Scientist: The target is a pyridoxamine 5'-phosphate oxidase family protein from Nocardia.

Target sequence: MAGSEETPASGAGTRLTVGIERAEALRLLAAAPFGRIVFTHDALPAVRPVNHVIGADGSIVFCTRLSAGLVPASGRSVIVAYQADDIDPVRRTGWSVLAIGPAHTIAAGELAAEYARRLGTWDDPAGAVLGMEPTLVSGTRMIEEAAV

Starting nanobody, numbered sequentially along the chain: QVQLVESGGGLVQAGGSLRLSCAASGRTFDIPTIGWFRQAPGKEREIVGAIRTIIGRTYYADSVRGRVTISRDYAQNTVYLQMNSLKPEDTAVYYCAATDDFGDLSDLPEEDFDYWGQGTQVTVSS

Predicted complex (target, then binder):
């Protein structure tokens, strides 16, 4: 007969939720494989998963389809939110970061093409490259409380 | 470190136009913010404007607003200051400068800029 079997540890230990300072929150977001752009379309909230990279100026750069209704008119910006996380679904630990600020279209040309290449969206003819400024940044981290 | 080179200065008649160029020794577009400053004879150096290199958002000082444009050309590795409707009071040495500061473009004091070019003379004749 098999030996003793450990009872599955469901939610072992206490979870702590702590705030993340701006610089660390942005570092975590930069390292994340992708995120979610949150915007307003026809007066309704919309959310779209997208890949992102960090521009040299600290902007969060992503590609979106023109049909999504996010692309601001030339010379204008639109306030959006960008969220990324890395949460272990079993341990329920990890982090979540939210950035809020204006998004700008990066005009078509070689700069936009360079960032589209980094985003892996080079061959999407219906896409536009946007950069948002992370004006307001908040983050939370959920950690397991260590046993002493 | 970063070395910045300005070019395009010279003598121009009042009412004329001039375009200044700024390029870094390395990749200009790895620099977060490029600013343009000027120092007229006997005056303190003052900001003319600034640009975020990737998203292209710009700021212009009130003294030049409407007469200057900062632009960028990724392929040429260059940031430009286009000046139009030049006046004798625009006579100055113009500098490009770089900062890693992501603060408000309208509130970027000279002290926040870590790297400076040698400057290029602009002279506007009456």
């Amino acid at each position: 007969m098999a030996g003793s079997e450990e009872t599955p540890a469901s939610g072992a230990g206490t979870r702590l939720t702590v705030g993340i300072e701006r610089a660390e929150a942005l570092r975590l977001l930069a390292a994340a494989p992708f995120g979610r752009i949150v915007f307003t379309h026809d007066a309704l909230p919309a959310v779209r998963p997208v890949n992102h990279v960090i521009g040299a100026d600290g902007s969060i750069v992503f590609c979106t389809r023109l049909s999504a209704g996010l692309v601001p008119a030339s010379g204008r910006s639109v306030i959006v939110a960008y969220q990324a996380d890395d949460i272990d679904p079993v341990r329920r630990t990890g982090w979540s970061v939210l950035a809020i600020g204006p998004a700008h279209t990066i005009a078509a040309g070689e700069l936009a093409a360079e960032y589209a290449r980094r985003l892996g969206t080079w061959d999407d003819p219906a896409g536009a490259v946007l950069g948002m400024e992370p004006t307001l940044v908040s983050g939370t981290r959920m950690i397991e409380e260590a046993a002493v | 470190q970063v070395q910045l080179v300005e070019s395009g200065g010279g003598l121009v008649q009042a009412g004329g136009s001039l375009r200044l160029s700024c390029a870094a020794s390395g990749r200009t577009f790895d620099i977060p913010t490029i600013g343009w400053f000027r120092q007229a004879p006997g005056k303190e150096r003052e900001i003319v404007g600034a640009i975020r290199t990737i998203i292209g958002r710009t700021y212009y000082a009130d003294s030049v607003r409407g007469r200057v444009t900062i632009s960028r050309d990724y392929a040429q590795n260059t940031v430009y200051l286009q000046m139009n409707s030049l006046k004798p009071e625009d006579t100055a040495v113009y500098y490009c400068a770089a900062t890693d500061d992501f603060g408000d473009l309208s509130d970027l004091p000279e002290e926040d800029f870590d790297y400076w070019g040698q400057g290029t003379q602009v002279t506007v004749s009456s």

All structures and outcomes here come from computer predictions, and none has been confirmed by experiment.

What happens when the binder takes I54->K and R57->Y in CDR2?

Colleague: It ranks far worse, with no reliable pose. Originally, I54 lies against target G55, A56, D57 and Y115, while binder R57 forms a salt bridge with target E133. Putting a charge in that snug site or removing the bridge could each be costly.

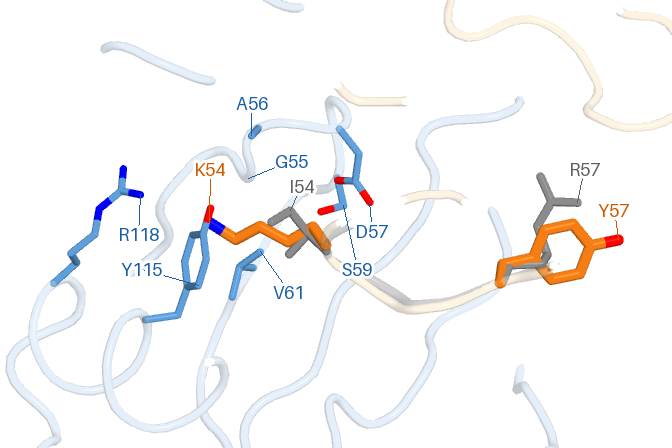
I54->K and R57->Y are overlaid on the earlier pose near target G55, D57 and Y115, with old side chains gray, new ones orange and target residues blue. Throughout, dashed lines are the polar contacts of just the one model drawn; a bond that most other predictions lack is treated as absent in the text.

Scientist: And P32->R in CDR1 with I55->R in CDR2?

Colleague: The pair is predicted to weaken binding greatly, and the docking becomes uncertain. Binder P32 rests on target A56 and D57, and I55 on H104, G131 and E133. Arginine could complement those acids, but may be too long for such close quarters.

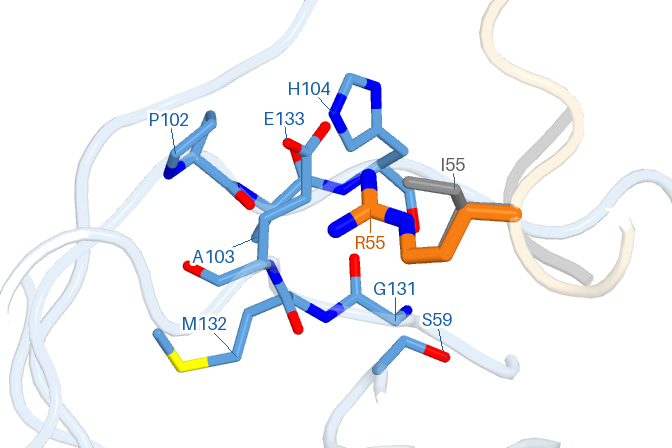
I55->R is overlaid on the earlier pose near target H104, G131 and E133.

Scientist: What about P32->A with F102->M in CDR3?

Colleague: That ranks better and becomes the incumbent. Both positions keep target D57, while giving up A56 and G58 respectively. The pose shifts: binder I54 leaves A56, I55 leaves H104 and G131, and F29 settles against the target helix at E114, Y115 and R118. Less rigid residues may permit this reseating, though neither change can be credited alone.

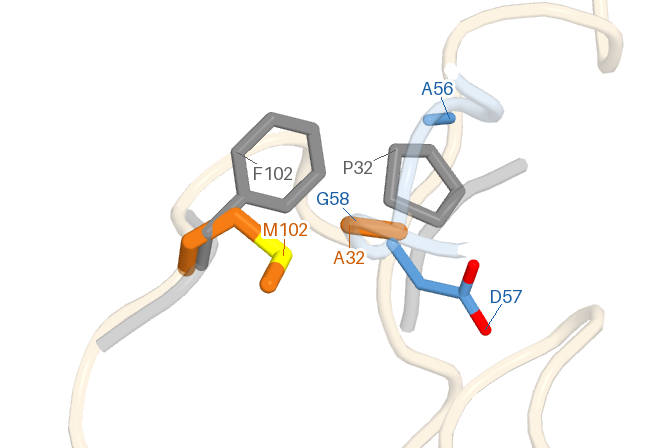
P32->A and F102->M appear near target A56, D57 and G58, with the old binder laid onto the new pose.

Scientist: With those in place, how does R52->H in CDR2 fare?

Colleague: It is computed to be highly unfavorable, leaving no dependable pose. Binder R52 packs against the target's acidic D57. Histidine is shorter and mostly neutral, so it probably lacks the reach or charge that suits this spot.

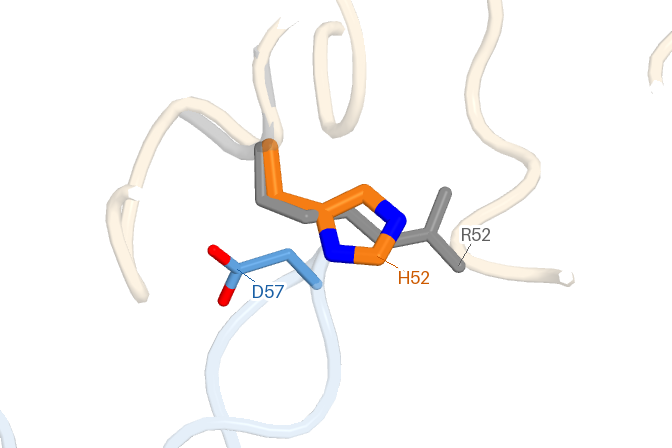
R52->H is overlaid on the earlier pose beside target D57.

Scientist: The next step pairs D30->H in CDR1 with I54->L.

Colleague: It ranks worse. Binder position 30 only grazes target A56, and histidine adds a faint touch on R118. L54 keeps isoleucine's contacts, including backbone hydrogen bonds to target D57 and H104, and also reaches I106 and L111. The added hydrophobic contact doesn't explain the decline.

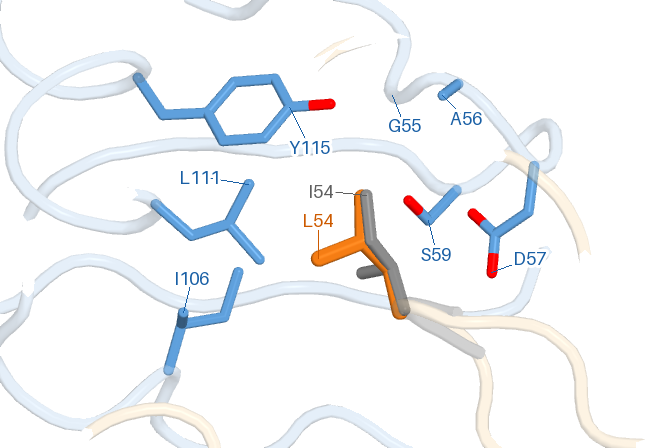
I54->L is shown among target D57, I106, L111 and Y115.

Scientist: And I54->L by itself?

Colleague: Leucine alone is also predicted to weaken binding. It retains the backbone bonds, but trades target S59 for L111. Since the two residues are equal in size, the site seems to prefer isoleucine's shape, which branches nearer the backbone.

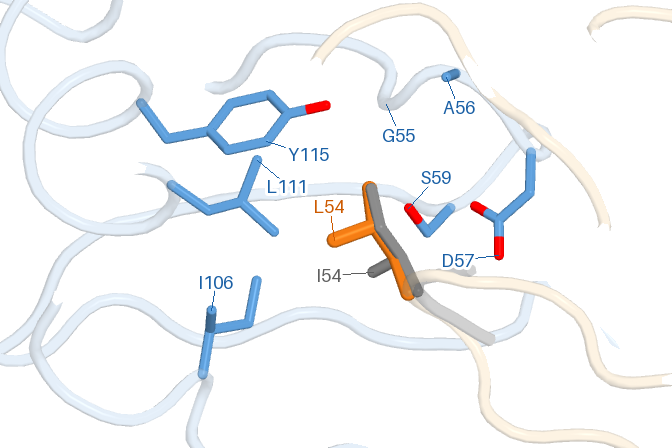
I54->L alone is shown near target D57, S59, L111 and Y115.

Scientist: What does D30->V do?

Colleague: This change is computed to be favorable and joins the incumbent. Valine just brushes target A56, as aspartate did, and binder I54 loses target G55, so the contacts offer no explanation. Removing a negative charge near an acidic surface might help, but that is an inference.

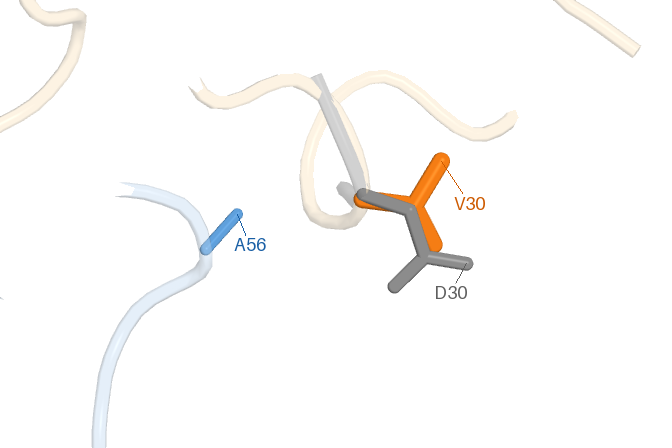
D30->V is shown beside target A56.

Scientist: How about R52->F?

Colleague: The design ranks far worse and cannot be placed with confidence. Phenylalanine offers bulk but no positive charge beside target D57. Together with the histidine result, this suggests that a ring cannot stand in for the long, basic arginine.

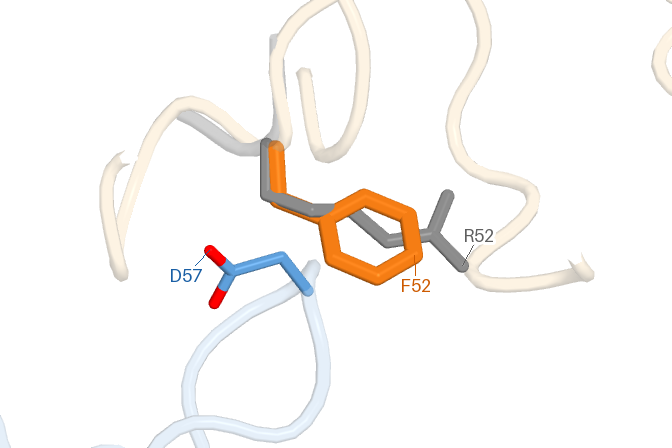
R52->F is overlaid on the earlier pose next to target D57.

Scientist: Suppose R52->H comes with I54->F.

Colleague: Predicted binding weakens sharply, and no trustworthy pose emerges. Phenylalanine might crowd the site that binder I54 fills between target D57, S59 and Y115. However, H52 is already very costly alone, so this says little about F54.

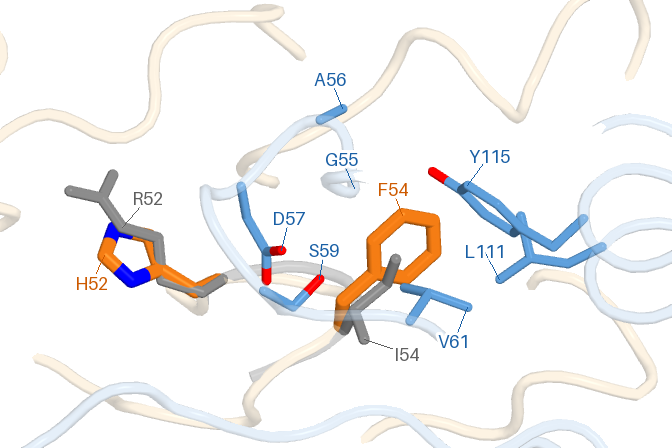
R52->H and I54->F are overlaid on the earlier pose near target D57, S59 and Y115.

Scientist: What follows from F29->Y in CDR1 with I55->Q?

Colleague: Together they are computed to be strongly unfavorable. Binder Y29 still lies on target E114 and R118, but the backbone hydrogen bond to Y115 disappears. Q55 adds a hydrogen bond to target D57's backbone and loses its packing on S59. The new bond evidently doesn't compensate, though either change could be responsible.

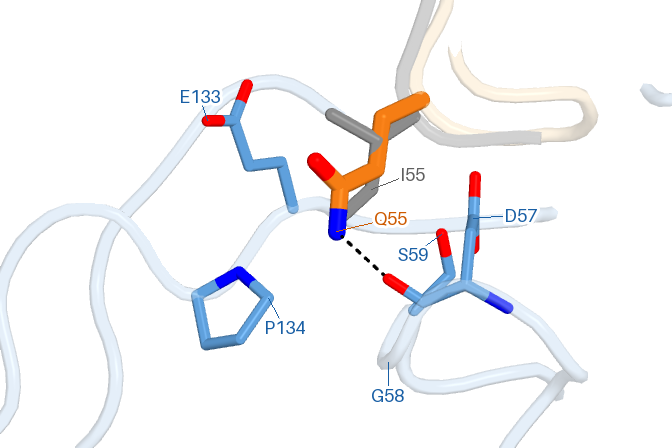
I55->Q is shown near target D57, S59 and E133.

Scientist: And I31->G in CDR1 with I54->V?

Colleague: That step ranks far worse, without a credible pose. Binder I31 hardly meets target A56, but glycine could loosen the loop. Valine keeps isoleucine's branching with one carbon fewer, and may underfill the space by target S59 and Y115.

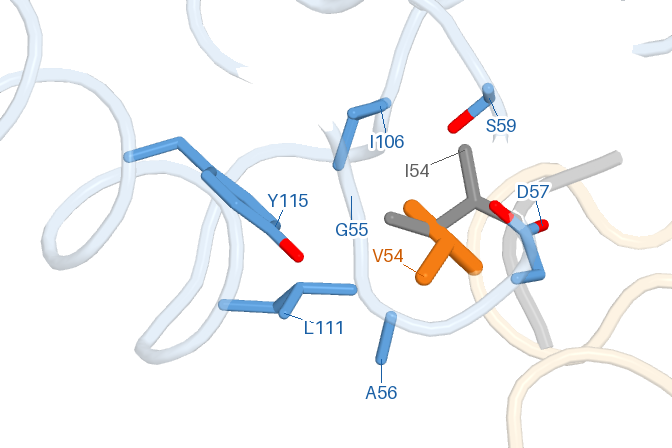
I54->V is shown near target D57, S59 and Y115.

Scientist: What if the changes are F29->L and I31->Y?

Colleague: They are predicted to weaken binding severely, and the placement is again unreliable. Leucine removes the flat ring that covers target E114 and R118, while tyrosine adds bulk where binder I31 scarcely reaches the target. Either might unsettle CDR1.

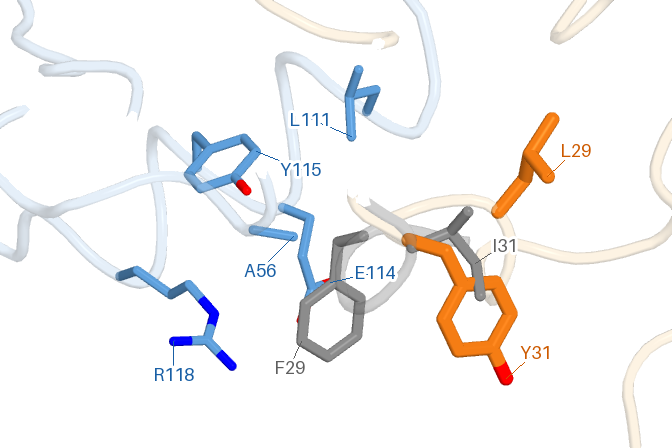
F29->L and I31->Y are overlaid on the earlier pose near target A56, E114, Y115 and R118.

Scientist: Then there is F29->W with T53->N in CDR2.

Colleague: This pair ranks better, and the incumbent takes both. Binder W29 keeps target E114 and R118, and packs against Y115 in place of the backbone bond. N53 preserves threonine's backbone bond to target D57. Meanwhile, binder A32 gains A56 and I54 stops packing on D57. A broader ring plausibly covers the helix better, but its effect isn't separated from asparagine's.

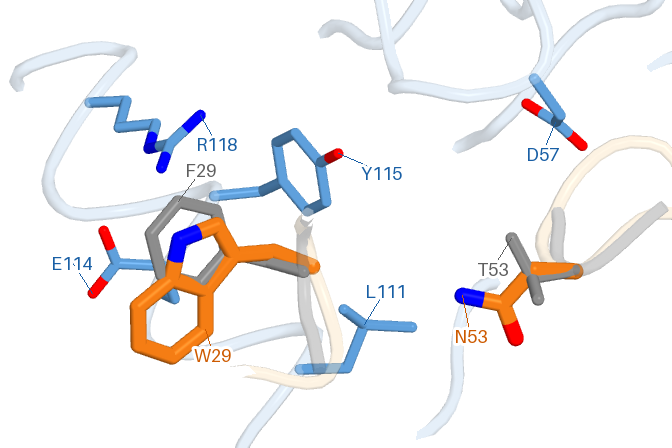
F29->W and T53->N are shown with target D57, E114, Y115 and R118.

Scientist: From there, how do W29->G and A32->K do?

Colleague: The computed effect is very unfavorable. Glycine makes backbone hydrogen bonds to target E114 and Y115, but all the ring's packing is gone. Binder K32 touches target A56 and D57, as alanine does, without forming a salt bridge. The lost ring is a likely cause, though lysine may contribute.

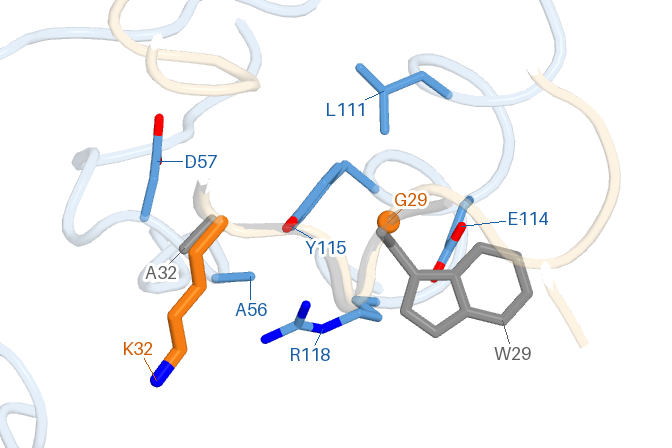
W29->G and A32->K are shown near target A56, D57, E114, Y115 and R118.

Scientist: What about I31->F?

Colleague: It ranks worse. Binder I31 skims target A56 and D57, and phenylalanine skims only A56. The larger effect is nearby: binder W29 loses target E114, Y115 and R118, while T28 meets E110 and E114, and I54 reaches I106. Extra bulk here appears to rearrange CDR1 and displace the tryptophan.

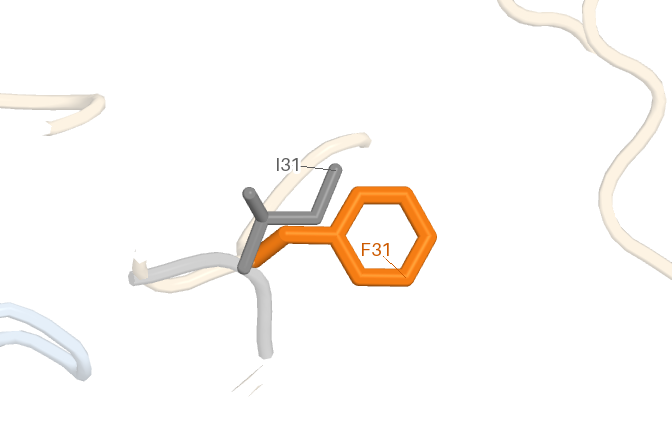
I31->F is shown with no target residue close enough to be drawn.

Scientist: And W29->Y with I54->E?

Colleague: A large weakening of binding is predicted, with no convincing pose. Tyrosine offers the target helix a smaller ring, and glutamate replaces binder I54's hydrophobic side chain with a negative charge near target D57. Repulsion is plausible, but the two changes can't be disentangled.

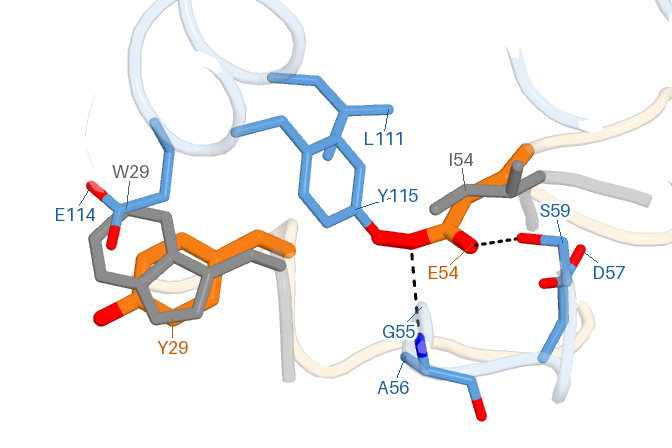
W29->Y and I54->E are shown near target D57, S59, E114 and Y115.

Scientist: Which design comes out best overall?

Colleague: The one carrying F29->W, D30->V, P32->A, T53->N and F102->M. It ranks far better than the start, and its predicted interface is confident.

Final sequence: QVQLVESGGGLVQAGGSLRLSCAASGRTWVIATIGWFRQAPGKEREIVGAIRNIIGRTYYADSVRGRVTISRDYAQNTVYLQMNSLKPEDTAVYYCAATDDMGDLSDLPEEDFDYWGQGTQVTVSS

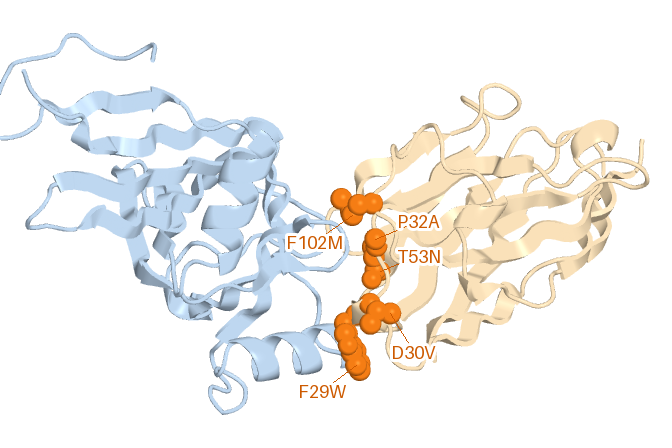
The final complex shows the target in pale blue and the binder in pale orange, with side chains that differ from the start as orange spheres.

Scientist: So what does this target want from a binder?

Colleague: The predictions favor a binder built around target D57. The backbones of binder N53, I54 and I55 hydrogen-bond to it, while R52, A32 and M102 pack against it. Position 52 favors arginine over histidine or phenylalanine. Position 54 favors isoleucine against target S59 and Y115, with a further backbone bond to H104, and even leucine ranks worse.

Beside that core, the best design has a broad aromatic residue at binder 29 covering target E114, Y115 and R118, a small residue at 32 and a flexible one at 102, although those choices arrive in pairs. Valine at 30 is favored over aspartate on its own. Binder I55 packs on target S59 and E133, binder R57 forms a salt bridge with E133, and framework Y74, never varied, meets target H104, I106 and L111.

The predictions argue against replacing R52 or I54 and against a bulky ring at 31. Less certainly, since the evidence comes from paired changes, they disfavor shrinking 29, long basic residues at 32, and polar or charged ones at 55.